Target, a MoaD/ThiS family protein from a Candidatus Bathyarchaeota archaeon: MPLVHAKYTVFTLVMTGKYDETIQTEEKTIGGLLDELNKKYPGFKEVFIPPEYKIMNLRTMITVKRVGMPPFGVVDPNTEIKDGDVILFW

Starting design, a 64-residue minibinder: SVEAKIERAVSGLVKLIMMKISDPKEVNRAQMDEQNRLGQELALIDPDIPFRVMDMVDEELKNQ

The site included a hydrophobic patch at target V10, F11 and V14, met by binder helix 2. Helix 3 lay across target strand residues K7, T63, K65 and L88, and shared target Y19 and W90 with helix 1. Below, residues belong to the binder unless marked as the target's.

All structures and binding effects were computed from modelled interfaces, not measured.

## Round 1: A43V/V57F

A43 in helix 2 rested on target M61, and V57 in helix 3 on target Y19. Binding-wise, the variant was predicted to be impaired. It could not be placed reliably. Either larger side chain may have crowded the interface, and the starting design remained the baseline.

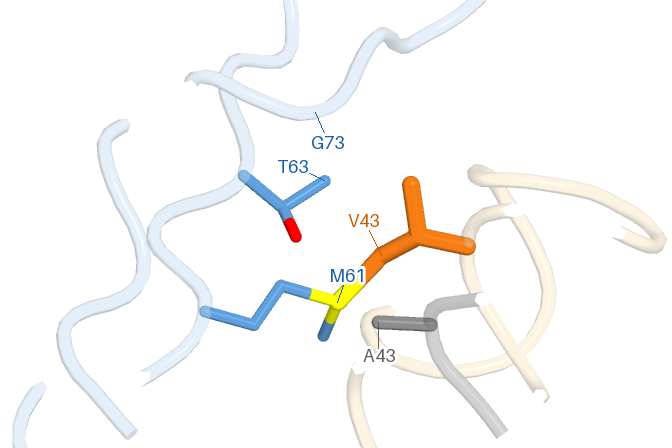
A43V beside target M61, T63 and G73, with the old side chain gray, the new one orange and target residues blue. Here and below, any dashes link polar atoms that lie close in one sampled model; the text counts only contacts that most of the models share.

## Round 2: N36R/D58E

N36 in helix 2 touched target F11 and hydrogen-bonded to the target R59 backbone. D58 in helix 3 formed a salt bridge with target K7 and a hydrogen bond with target Y19. Predicted binding was essentially unaffected, and the baseline stayed. R36 kept target F11 while E58 only grazed target K7, suggesting that those polar bonds were dispensable.

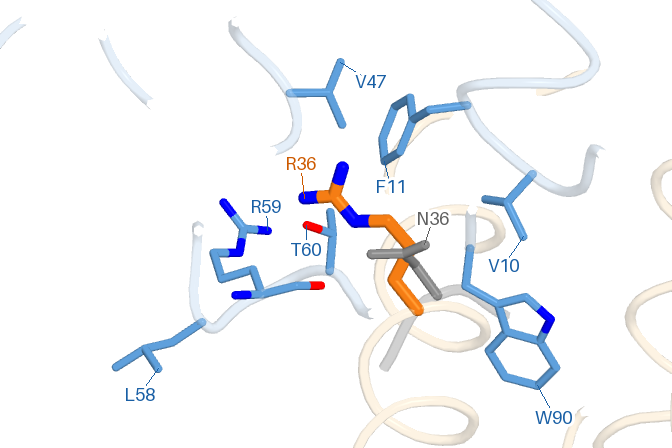
N36R near target F11, R59 and T60.

## Round 3: N36D/Q40R

In helix 2, N36 hydrogen-bonded to the target backbone at R59, and Q40 at target R59 and T60. According to the model, the pair likely enhanced binding, and it became the baseline. Those bonds disappeared, leaving D36 against target F11 and R40 against target M61. An acid may suit the nearby target R59, although no salt bridge appeared and neither mutation was tested alone.

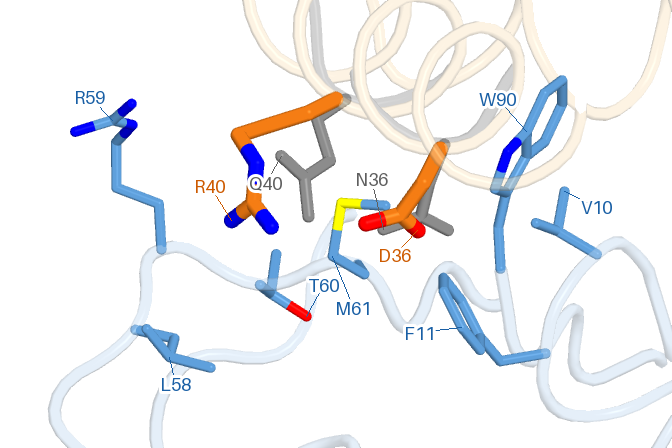
N36D/Q40R with target F11, R59, T60 and M61.

## Round 4: K20R/A43L

K20 in helix 1 brushed target V14 and G17, and A43 brushed target T60. The prediction for this pair was affinity-reducing, so it was dropped. No dependable pose emerged. Both enlargements of A43 had now accompanied losses, hinting at limited room there.

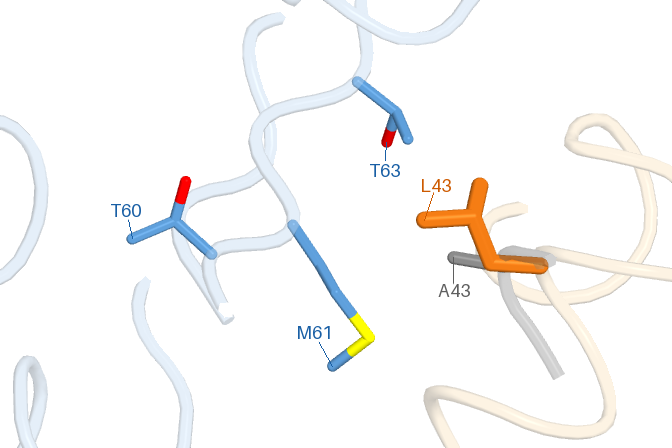
A43L near target T60, M61 and T63.

## Round 5: R29I/M32L/D58M

In helix 2, R29 lay on target F11, and M32 on target V10, F11 and V14. D58 grazed target K7. Binding-wise, the modelled variant was impaired, and the baseline held. Its placement was uncertain, so contacts could not show which mutation was responsible.

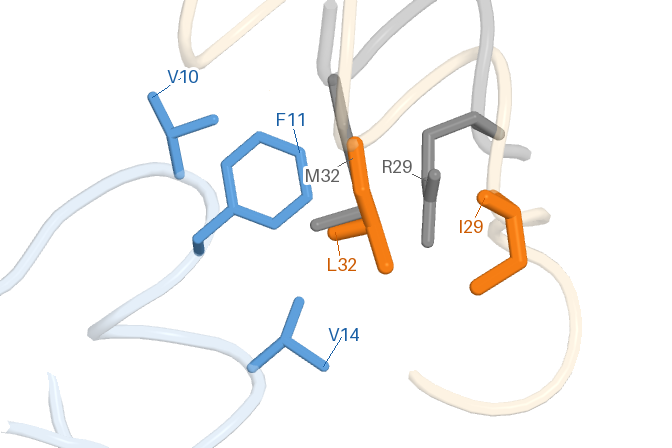
M32L and R29I, laid onto the baseline's pose, with target V10, F11 and V14.

## Round 6: A9N/P50K

A9 in helix 1 skimmed target W90, while P50 in helix 3 pressed against it. As for predicted binding, little changed, and the baseline stayed. K50 hydrogen-bonded to target T63 and the target M61 backbone, and touched target L88 and W90. N9 made no lasting contact. Losses at R29, Q35 and R40 may have offset the new bonds.

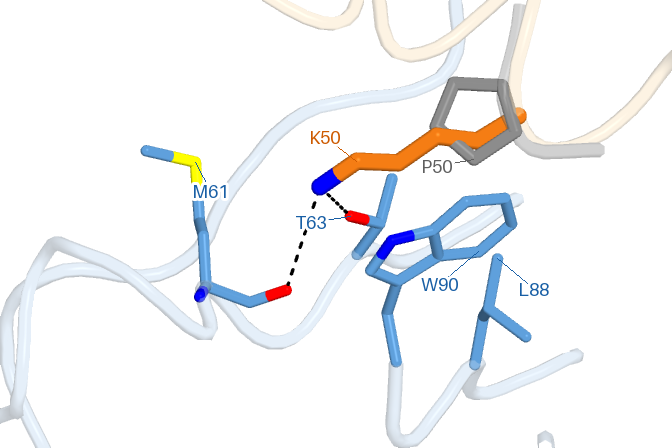
P50K among target M61, T63, L88 and W90.

## Round 7: S11D/D33L/Q35L

S11 in helix 1 had no stable target contact. In helix 2, D33 grazed target F11, while Q35 touched target V10 and made a backbone hydrogen bond with target W90. From what the model said, the trio likely enhanced binding, and it was carried forward.

L33 settled against target F11 as R29 lost that contact, L35 preserved the glutamine's interactions, and D11 stayed off the interface. Leucines plausibly suited this nonpolar patch because they cost less to strip of water than polar side chains, though no mutation was isolated.

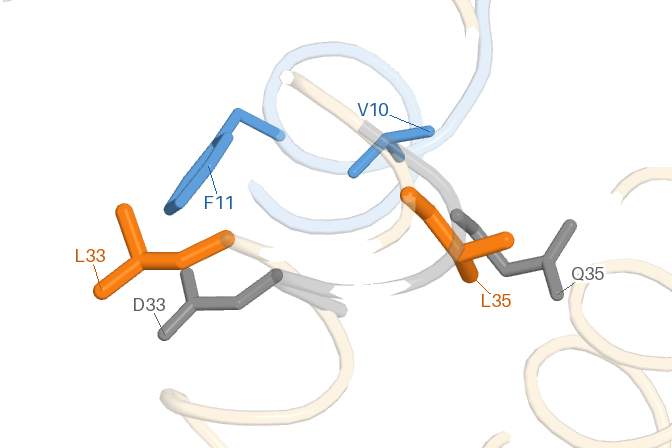
Q35L and D33L beside target V10 and F11.

## Round 8: A9G/L35V

A9 lightly touched target W90, and L35 met target V10 and W90. The pair was computed to be affinity-reducing and was set aside. V35 added packing against target W90, but G9 had no stable contact and I17 lost target L13 and Y19. Glycine and valine both favor helices less than the residues they replaced, which may explain the loss.

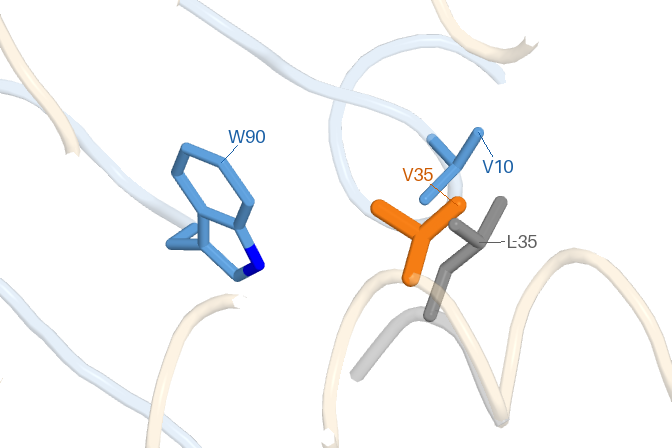
L35V with target V10 and W90.

## Round 9: L35I/P50A/M54F

L35 sat against target V10, P50 against target W90, and M54 in helix 3 against target T9 and L88. Binding-wise, the variant was predicted to be severely impaired, and it was discarded. F54 additionally reached target K7, Y19 and W90, and A50 kept its contact, but I35 lost the backbone bond with target W90. As in round 8, a β-branched residue at 35 may have fitted poorly.

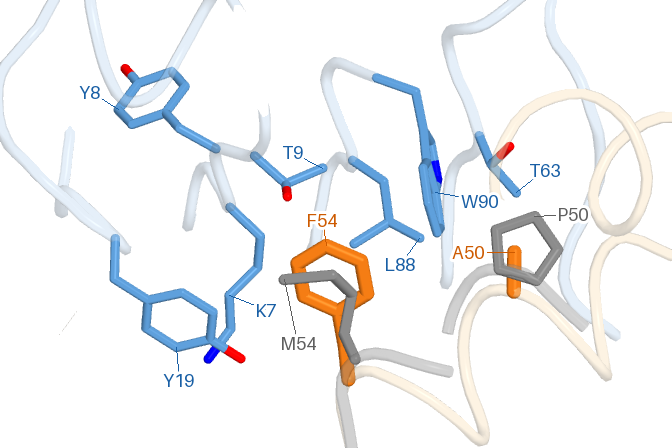
M54F and P50A with target K7, T9, Y19, L88 and W90.

## Round 10: D58V/L61Y

Near the end of helix 3, D58 skimmed target K7 and Y19, and L61 had no persistent contact. With these mutations, predicted binding suffered greatly, and the baseline held. No reliable pose was available to explain why, although valine could have weakened the helix.

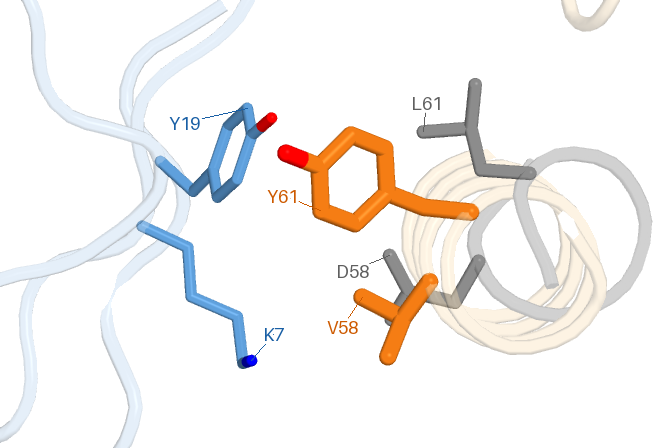
D58V/L61Y near target K7 and Y19.

## Round 11: M32T/R40S

M32 covered target V10, F11 and V14, and R40 leaned on target M61. The model indicated that the pair likely diminished binding sharply, so it was dropped. The complex was poorly defined. Both shorter, polar side chains probably gave up packing along helix 2.

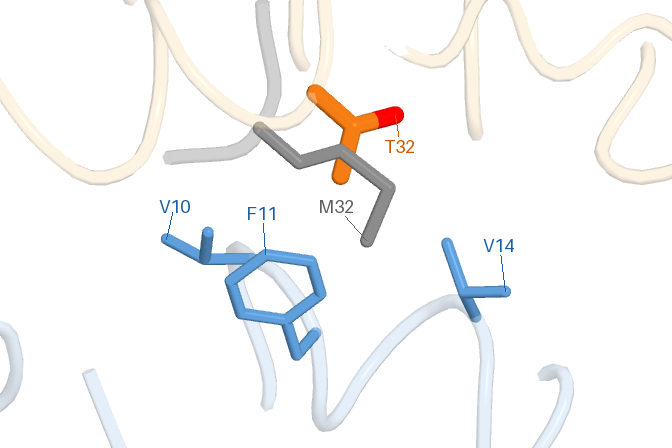
M32T beside target V10, F11 and V14.

## Round 12: L13F/P50I

Binder L13, in helix 1, and P50 both rested on target W90. The predicted effect was affinity-reducing, leaving the baseline in place. F13 shifted to target T9 and Y19, I50 touched target L88 and W90, and I17 lost target L13. The larger ring may have disturbed how helix 1 sat.

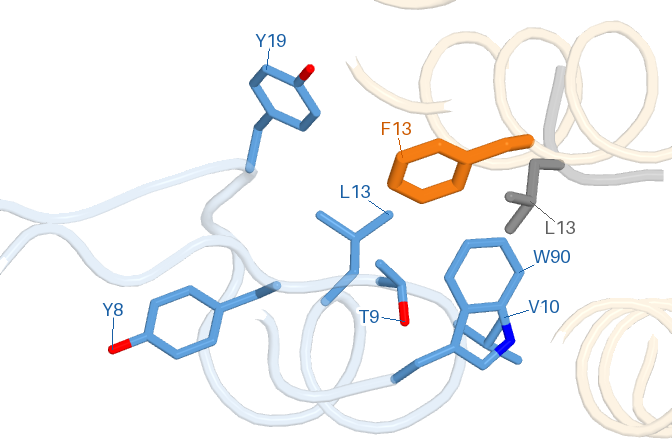
Binder L13F among target T9, L13, Y19 and W90.

## Round 13: M32W/D58K

M32 lay across target V10, F11 and V14, while D58 just reached target K7 and Y19. Binding-wise, the computed variant was badly impaired, and it was not kept. It had no trustworthy pose. Tryptophan may have been too bulky, or lysine may have been repelled by target K7.

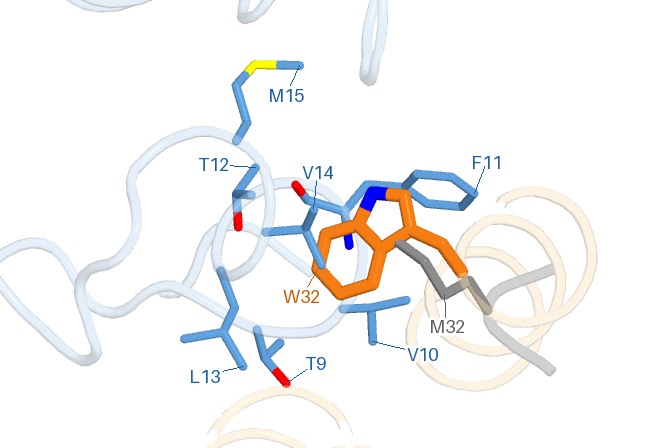
M32W, laid onto the baseline's pose, with target V10, F11 and V14.

## Round 14: M32L/D58M

Again M32 started on target V10, F11 and V14, and D58 at the edge of target K7 and Y19. On the matter of this pair, predicted binding improved greatly, making it the baseline. L32 held target V10 and F11, M58 lay against target Y19, and F51 gained target K7.

A flexible, nonpolar methionine plausibly suited the tyrosine ring better than aspartate did. Both mutations had appeared in round 5, which cast suspicion on R29I there, although the baseline had also changed since.

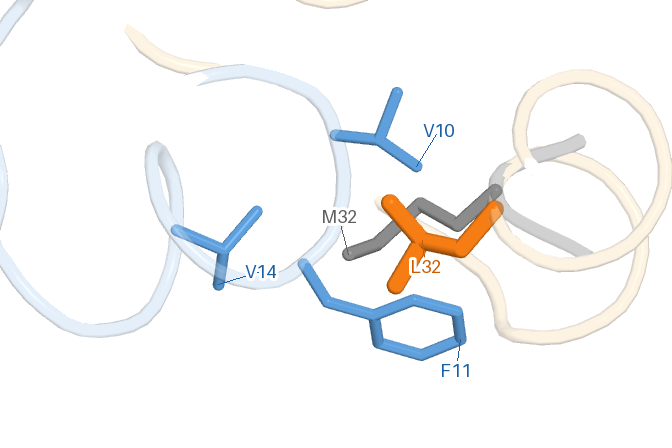
M32L with target V10, F11 and V14.

## Round 15: I21V/P47T/L61Y

I21 in helix 1 and L61 both grazed target Y19. P47, in the loop before helix 3, sat on target P71 and F72. By the model's account, the trio likely diminished binding substantially, and the baseline stayed.

T47 kept the loop contacts and added a hydrogen bond to the target P71 backbone, while V21 and Y61 remained peripheral. However, I17 lost target L13 and F51 lost target K7. Removing proline may have loosened the loop, though L61Y had now featured in two large losses.

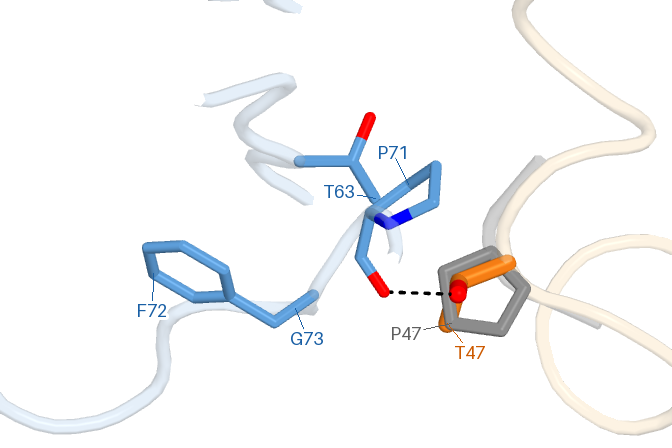
P47T near target P71, F72 and G73.

## Round 16: L35G/F51A

L35 touched target V10, and F51 in helix 3 nestled among target K7, T63, V64, K65, P71 and L88. The prediction was strongly affinity-reducing, and the pair was rejected. No convincing pose remained, probably because much nonpolar surface had been removed.

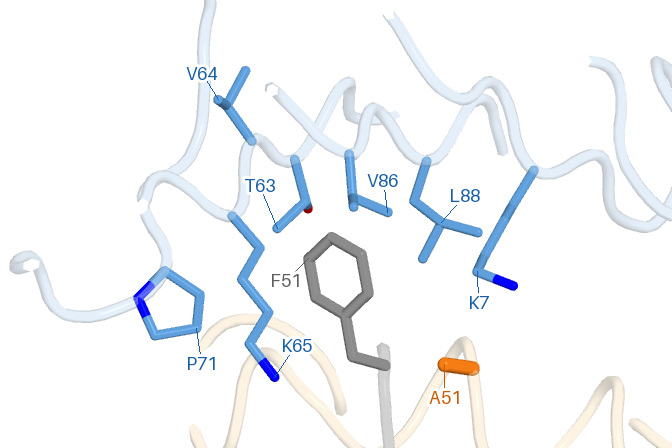
F51A among target K7, T63, V64, K65, P71 and L88.

## The best design

The round 14 design was best overall, with far better predicted binding than the start. It carried S11D/M32L/D33L/Q35L/N36D/Q40R/D58M.

Final sequence: SVEAKIERAVDGLVKLIMMKISDPKEVNRAQLLELDRLGRELALIDPDIPFRVMDMVMEELKNQ

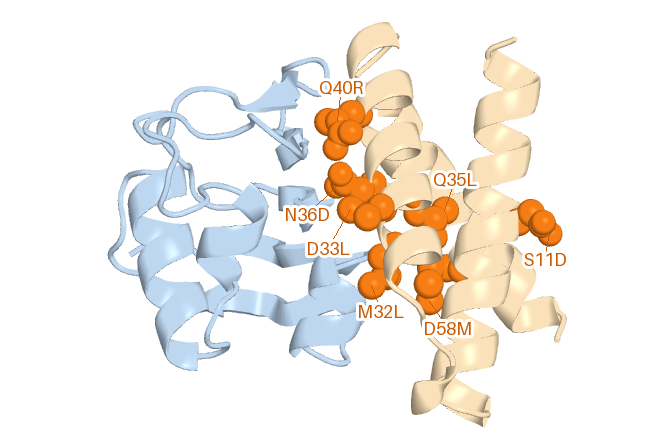
The final complex, with the target pale blue, the binder pale orange and side chains that differ from the start as orange spheres.

The predictions favored nonpolar, helix-friendly side chains: leucines at 32, 33 and 35 over target V10 and F11, and methionine at 58 against target Y19. They also favored pairing D36, on target F11, with the long R40, on target M61. The retained framework placed aromatic F51 on the target's strands, M54 on target T9 and L88, I17 on target L13 and Y19, binder L13 and P50 on target W90, and P47 on target P71 and F72.

Because mutations came in groups, the warnings remained tentative. The predictions disfavored variants with larger residues at 43, tryptophan or threonine at 32, glycine or β-branching at 35, alanine at 51, valine or lysine at 58, or tyrosine at 61. Extra hydrogen bonds did not reliably help, and well-fitted hydrophobic packing appeared to matter more.